# Mutational analysis of a minibinder against a Tumebacillus SAM-dependent methyltransferase

The starting design is a 78-residue minibinder that rests mainly through its first two helices on a SAM-dependent methyltransferase from Tumebacillus. Nothing here is measured experimentally; all structures and binding effects are computational predictions.

Target sequence: MSDQHHLELKHVVFVGRSWEDYCQMFNLNEADLQGRNVLDCPGGAASFARTAASKGVEVTATDIAYYFSPDELLAKGLEDLQTVQHITSQREDCIEMRETNPRFASFLEEMTATLHETVADIREQGYGTRYVPGRLPNLPFADGQFDIALSGNLLFIYSQQLGRDFHVEAVRELMRVTREEIRLYPLVSTDGQESPFLQDVLQLAAQEGWAAEKLPATYELMPGYELLRLIRN

Starting binder sequence: DFDFFDFDDDDDDDGFDKRGLMLGILYLIPFLIFLLGGKITKDDVRELLKWWAKFDDEEAEKFIDYLENDPGYSKYLR

Here is the predicted structure of the unmutated complex.
Amino acid sequence: MSDQHHLELKHVVFVGRSWEDYCQMFNLNEADLQGRNVLDCPGGAASFARTAASKGVEVTATDIAYYFSPDELLAKGLEDLQTVQHITSQREDCIEMRETNPRFASFLEEMTATLHETVADIREQGYGTRYVPGRLPNLPFADGQFDIALSGNLLFIYSQQLGRDFHVEAVRELMRVTREEIRLYPLVSTDGQESPFLQDVLQLAAQEGWAAEKLPATYELMPGYELLRLIRN
Amino acid sequence: DFDFFDFDDDDDDDGFDKRGLMLGILYLIPFLIFLLGGKITKDDVRELLKWWAKFDDEEAEKFIDYLENDPGYSKYLR
Repeated sequence: MSDQHHLELKHVVFVGRSWEDYCQMFNLNEADLQGRNVLDCPGGAASFARTAASKGVEVTATDIAYYFSPDELLAKGLEDLQTVQHITSQREDCIEMRETNPRFASFLEEMTATLHETVADIREQGYGTRYVPGRLPNLPFADGQFDIALSGNLLFIYSQQLGRDFHVEAVRELMRVTREEIRLYPLVSTDGQESPFLQDVLQLAAQEGWAAEKLPATYELMPGYELLRLIRN
Repeated sequence: DFDFFDFDDDDDDDGFDKRGLMLGILYLIPFLIFLLGGKITKDDVRELLKWWAKFDDEEAEKFIDYLENDPGYSKYLR
């Protein structure tokens, strides 16, 4: 019978972003999230959901990574970070970046700590509530289950691998599960140019009654990008 | 071009195949590109393929050629 090796761990990038990173990527402040049910899709190795809980913000994280055990995820995340360290350790431009960008100087250490924190939380919580296995464009949530959805580092950056229909269906699914607001980050593909599929998403938003605006992100590690804010009217 | 990466019938004994490893590397590259401001090199990618995925030289060069012909990646490979 079919098994899960079409969904293999080596396809999962498991590098963790913090609460502060999310605020910078999505142009968020804590006050806007208070009293809200928030979806983080995909949640990855981010500590956003755990930190949110300590602040009284209810975040559900969903990801294909959550089909794997916490031990497997820890090993994969450490391997990913070691790979990044291996690539960046000798390059002269990375040495200069560490000297001129404090976030770049500290990101490996911070992401390693975040990875351990997230995996520990997954072990403590188990899957099913804070961390829910799920895969766009078919999420295991009810219509309007969340007030706000955040989607980072999947749409648009993988435009070469994921086609127009995936982008439209993924955003339609986010609209299905979300009552009020969706934020998508970033809006470019790997060539640094706006994804061609952003226009399809904007057309969908107009058809479904969602106002759209671009906002600057302030993400210090990877500066210069924008997010899309969709607001249901 | 997707057929170029189809190693589904390779002879690995541990249930992993090179297509899956190649896709894993392909998904890590965007993180590296954005982290480095678009300054990832062909030598960086070659080292990843050989070190992490155990590609031989011919296989690594085929993957690098694929990336060079993909507008999403070609701008940033040196």

Helix 1 of the binder supplies most of the hydrophobic contact: F31 lies against target V15, V84 and M222, with F34 and L35 covering neighboring surface. Helix 2 runs along target E79 to R91, where binder D44 forms a salt bridge with R91. Each mutant is built on the incumbent, the best design so far, and mutations always refer to the binder.

## 1. G20I, F31I, D44E

With G20I, F31I and D44E, the binder is predicted to bind more weakly than the incumbent, the starting design. It cannot be placed reliably on the target. The mutations add bulk near target E8 and K10, remove the ring beside target V84 and lengthen the partner of target R91, but their effects cannot be separated.

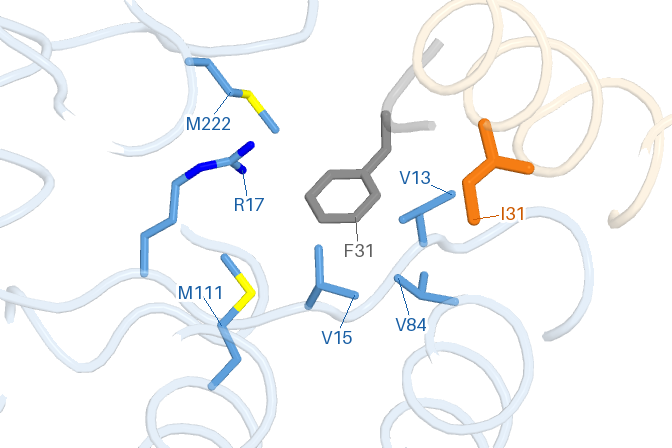
F31I laid onto the earlier design's pose near target V15, V84 and M222, with the old side chain gray, the new one orange and target residues blue. Here and below, any dashes link polar atoms that lie close in one sampled model; some don't hold up in repeat predictions, and the text doesn't count them.

## 2. D17E, L26Y, L35Y

Carrying D17E, L26Y and L35Y, the modelled complex appears less stable than the incumbent, and no dependable pose emerges. Binder D17 and L26 only graze the target, whereas L35 sits against target F104, F107, L221 and M222. A larger, hydroxyl-bearing ring may fit poorly there, although L35Y is not tested alone.

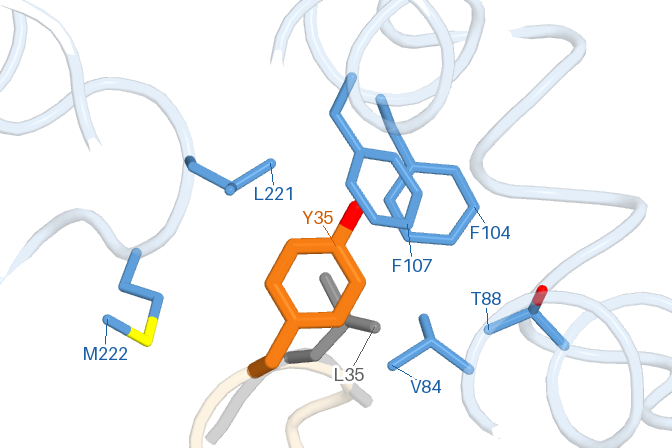
L35Y beside target F104, F107, L221 and M222.

## 3. F31R

Due to F31R, the predicted interaction is undermined. The binding mode becomes uncertain. Arginine brings a charge to the patch formed by target V15, V84 and M222, and burying it without a partner is probably costly.

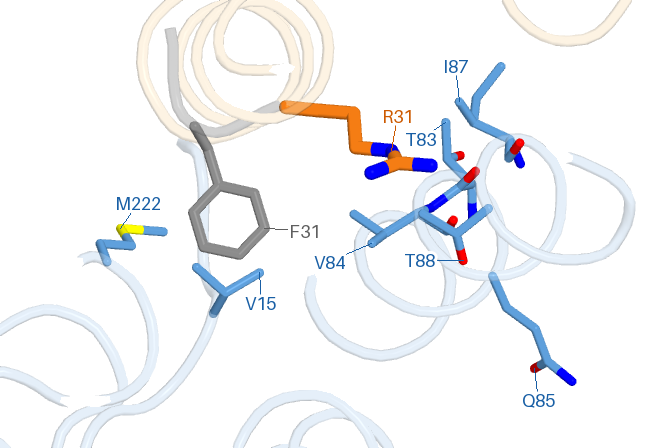
F31R laid onto the earlier design's pose near target V15, V84 and M222.

## 4. D13E, G24S, P30N

With D13E, G24S and P30N, the binder is predicted to bind far more strongly than the incumbent. The pose shifts. Binder S24 hydrogen-bonds to the backbone of target H11, which glycine only brushed, and L23 gains target Y158 and Q161. Binder N30 touches target Y158 and T190 more lightly than proline did, and position 13 still has no persistent contact. Removing glycine and proline may steady helix 1, but no single mutation can be credited. All three are retained.

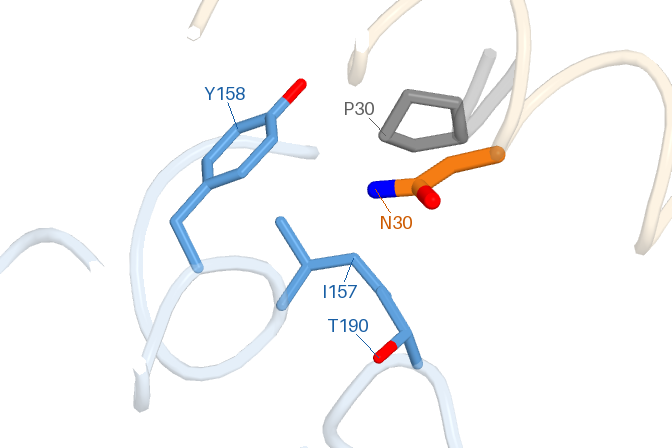
P30N near target I157, Y158 and T190.

## 5. L26Q, K39L, D70S

Carrying L26Q, K39L and D70S, the modelled complex appears less stable than the incumbent. Binder Q26 trades packing on target Y158 and Q161 for a hydrogen bond to Q161, S70 loses a marginal contact, and the pose moves. Binder L39 keeps the backbone hydrogen bond to target R91, so lost packing along helix 1 is a plausible cause.

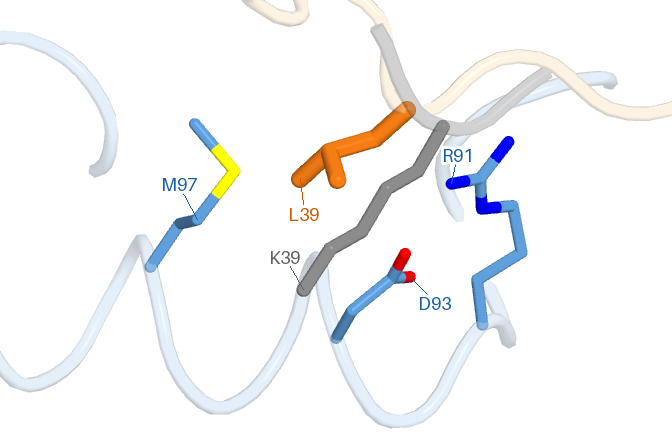
K39L near target R91, D93 and M97.

## 6. L21Y

Due to L21Y, the predicted interaction is reinforced. Position 21 moves from target H11 to K10, where a ring can lie along the lysine's aliphatic stem. Binder F16 gains target E8 and K10, and the backbone of binder D17 bonds to H11, while S24 loses its bond there. The gain may therefore reflect a resettling of this end of helix 1. L21Y is carried forward.

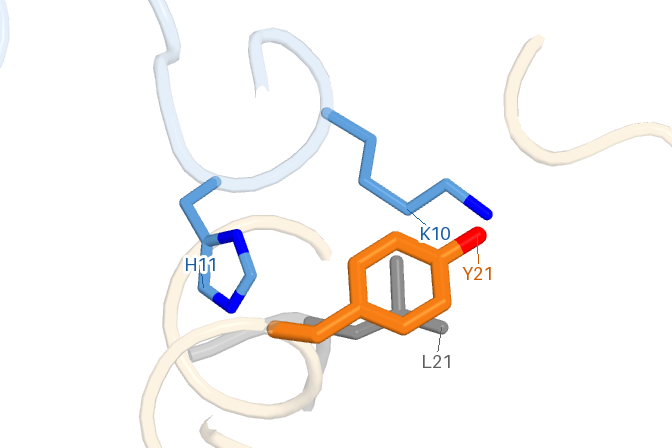
L21Y beside target K10 and H11.

## 7. D17S, G20H, F31V

With D17S, G20H and F31V, the binder is predicted to bind about as strongly as the incumbent, which stays in place. Binder S17 gives up the salt bridge to target R135 but bonds to the backbone of H6. Binder V31 keeps target V84 while losing F107, M111 and M222. New packing of binder H20 and F16 on target I64 may offset these losses.

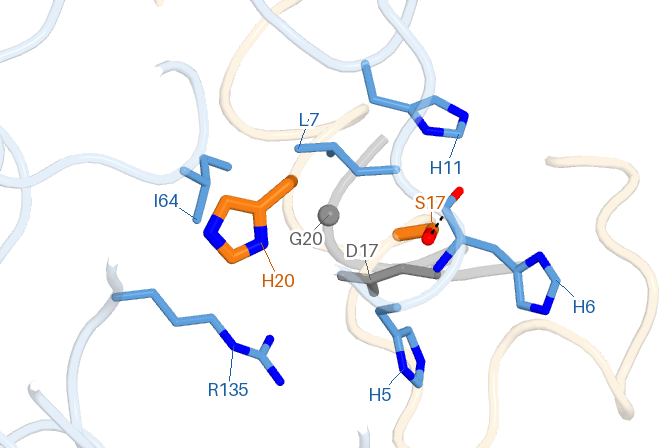
D17S and G20H near target H6, H11, I64 and R135.

## 8. F16L, L26F, F34Y

Carrying F16L, L26F and F34Y, the modelled complex appears much less stable than the incumbent. Binder L16 leaves target E8, K10 and H11. Binder Y34 contacts target L221 in place of I157, V188, T190, M222 and Y225, perhaps because its hydroxyl is unwelcome on that largely nonpolar surface. Added contact between binder F26 and target Y158 does not rescue the combination.

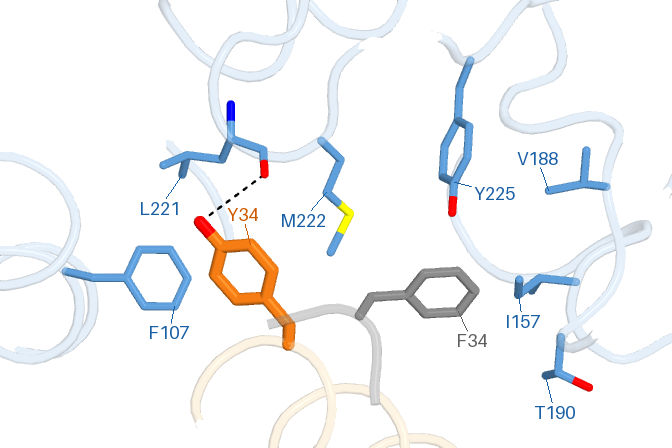
F34Y near target I157, V188, T190, L221, M222 and Y225.

## 9. L28T, D44W, W52K

Due to L28T, D44W and W52K together, the predicted interaction is severely undermined. Binder T28 loosens its hold on target V13, and W44 lies against target R91 without the salt bridge. Binder K52 pairs with target E79 and D80 but forfeits the indole's packing on V13 and T83. Surface ion pairs compete with water and may be poor compensation for buried area.

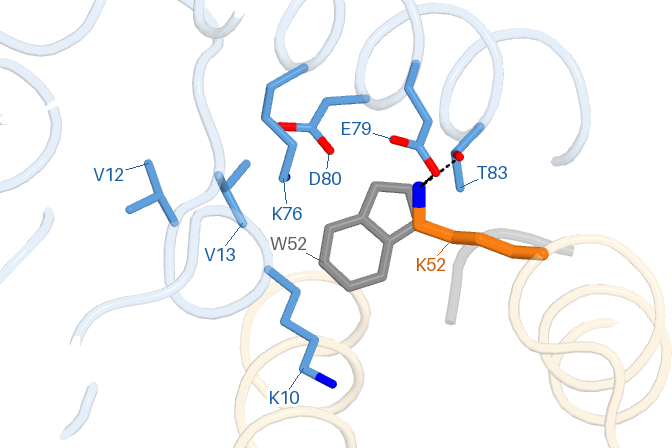
W52K near target V13, E79, D80 and T83.

## 10. Y21M, Y27T, W51Y

With Y21M, Y27T and W51Y, the binder is predicted to bind about as strongly as the incumbent, and is not adopted. Binder M21 returns to target H11, and Y51 keeps target T83 but loses H86. Binder T27 preserves the packing on target V13 and the backbone bond to Y158, adding a side-chain bond to the latter. A ring at position 27 thus seems dispensable in this combination.

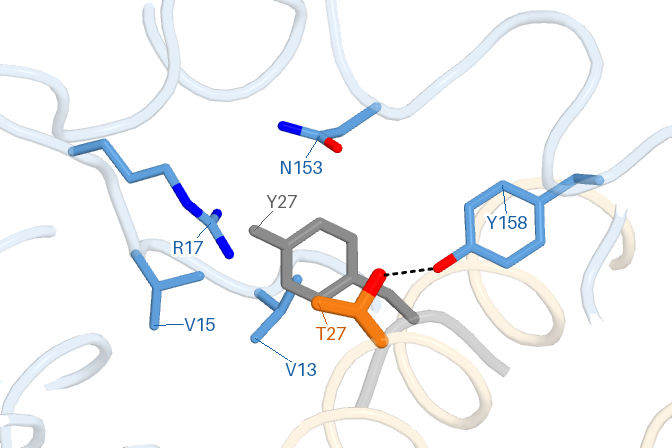
Y27T near target V13, V15 and Y158.

## 11. K39Y, W51Y, W52Y

Carrying K39Y, W51Y and W52Y, the modelled complex appears less stable than the incumbent. Binder Y39 hydrogen-bonds to target R91 and D93, and Y51 keeps target T83 and H86. Binder Y52 gains a bond to target K76 but no longer reaches V13. As in mutant 9, replacing W52 accompanies a loss, though neither mutant isolates it.

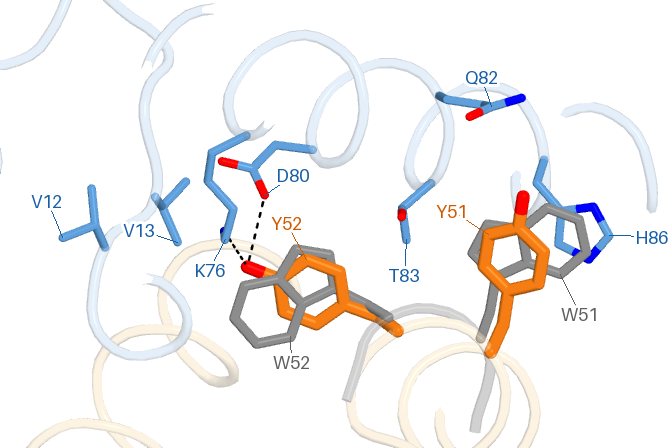
W52Y and W51Y near target V13, K76, D80, T83 and H86.

## 12. D44E

Due to D44E, the predicted interaction is undermined. Glutamate keeps both the salt bridge to target R91 and the packing on I87, while binder D70 loses a bond to target Q161. The local contacts do not explain the decline; the longer side chain may simply cost more to immobilize.

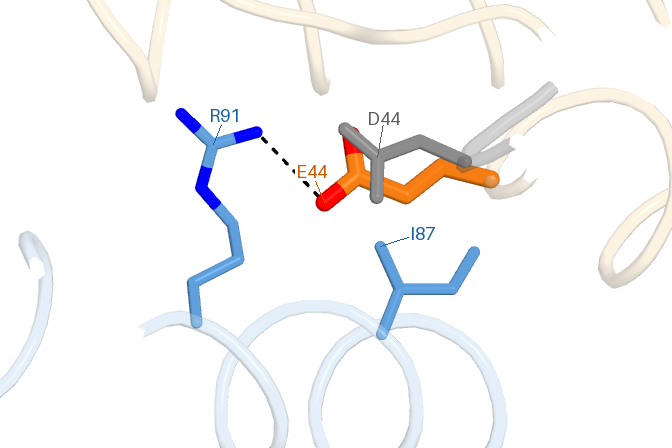
D44E beside target I87 and R91.

## 13. L23F, F31N, E47D

With L23F, F31N and E47D, the binder is predicted to bind far more weakly than the incumbent. No trustworthy placement is found. Asparagine at position 31 puts a polar group against target V84, F107 and M111, recalling F31R. Extra bulk beside target Y158 and a shorter reach toward target H86 could also contribute.

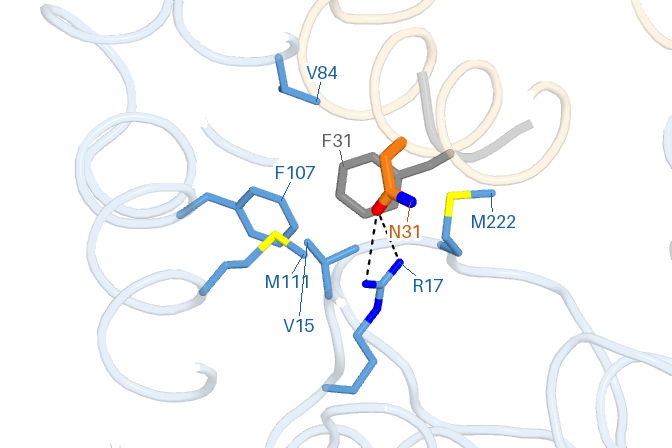
F31N near target V84, F107, M111 and M222.

## 14. G15L, Y27F, N30L

Carrying G15L, Y27F and N30L, the modelled complex appears much less stable than the incumbent. Its geometry is uncertain, leaving the cause unresolved. All three mutations add hydrophobic character, near target H6, Y158 and T190 respectively, so hydrophobicity alone seems insufficient.

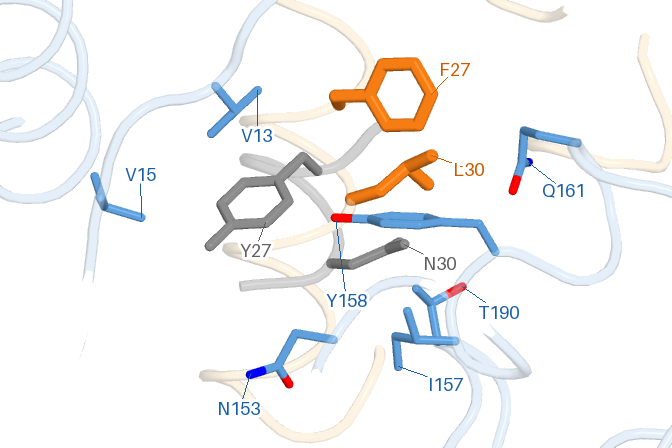
Y27F and N30L near target V13, I157, Y158 and T190.

## 15. D17E, G20V, F31M

Due to D17E, G20V and F31M together, the predicted interaction is reinforced. Binder E17 lies along target H5, H6 and L7 and bonds to the L7 backbone, while binder E13 takes over the salt bridge to target R135. Binder V20 packs against target L7 and I64, which glycine did not reach. Flexible M31 keeps target V84, F107 and M111 and exchanges M222 for L81. Individual contributions are unknown, and all three are retained.

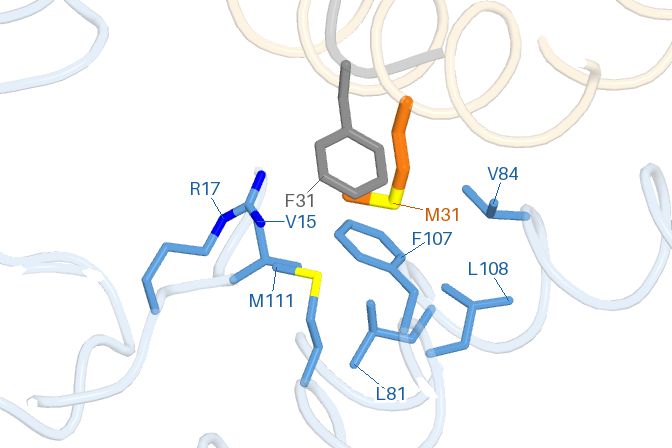
F31M among target L81, V84, F107 and M111.

## 16. W51F

With W51F, the binder is predicted to bind about as strongly as the incumbent, which is kept. In this pose neither ring makes lasting contact with the target, which probably explains the tolerance.

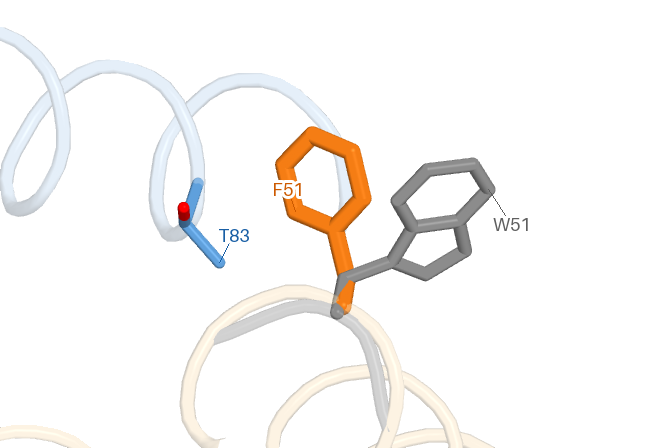
W51F near target T83.

## 17. M31A, E47L, P71L

Carrying M31A, E47L and P71L, the modelled complex appears less stable than the incumbent. Binder A31 no longer reaches target L81, V84, F107 or M111, and L47 cannot hydrogen-bond to target H86 and Q90. New contacts from binder L71 to target Q160 and T190 apparently fail to compensate.

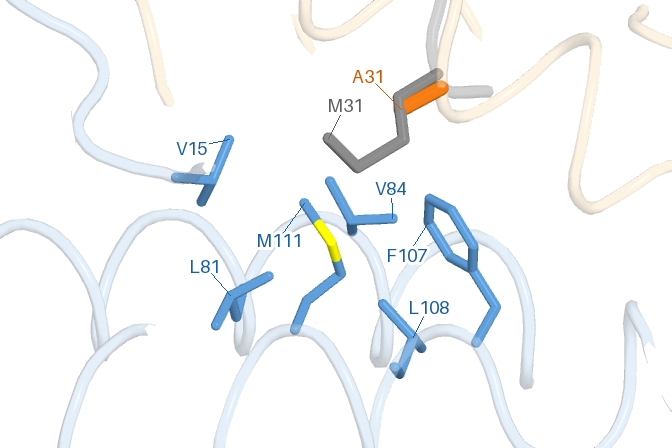
M31A near target L81, V84, F107 and M111.

## Final design and the preferences of the target

Mutant 15 is the best overall, combining D13E, D17E, G20V, L21Y, G24S, P30N and F31M. It has a confidently modelled interface and is predicted to bind far more strongly than the starting design.

Final binder sequence: DFDFFDFDDDDDEDGFEKRVYMLSILYLINMLIFLLGGKITKDDVRELLKWWAKFDDEEAEKFIDYLENDPGYSKYLR

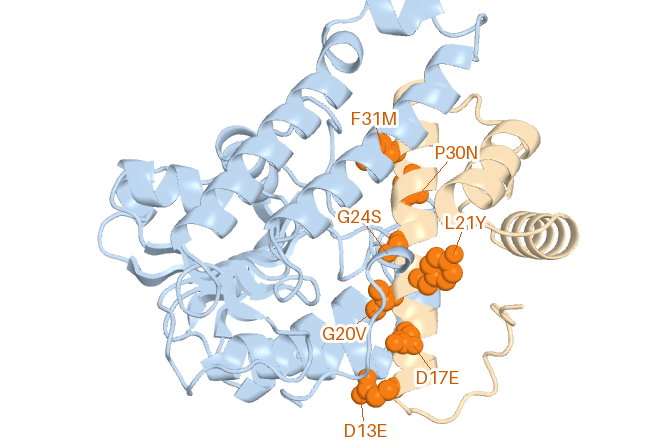
The whole final complex, with the target pale blue, the binder pale orange and side chains that differ from the start as orange spheres.

The predictions favor a nonpolar core on helix 1, with binder M31, L32, F34 and L35 covering target L81, V84, F104, F107, M111 and M222. Position 31 suits a hydrophobic side chain: methionine or phenylalanine makes broad contact, and valine is tolerated alongside other changes. Earlier in the helix, they favor binder F16 and V20 against target I64, tyrosine at 21 near target K10 and H11, and serine at 24 bonding to the target backbone. These preferences mostly rest on combined mutations, with only tyrosine 21 isolated.

On helix 2, the models favor aspartate at 44 opposite target R91, glutamate at 47 by target H86 and Q90, and tryptophan at 52 by target D80 and T83, while position 51 accepts another aromatic. They disfavor charged or polar groups at 31, lengthening D44 and, more tentatively, tyrosine at 34 or 35 and trading established packing for surface hydrogen bonds or salt bridges.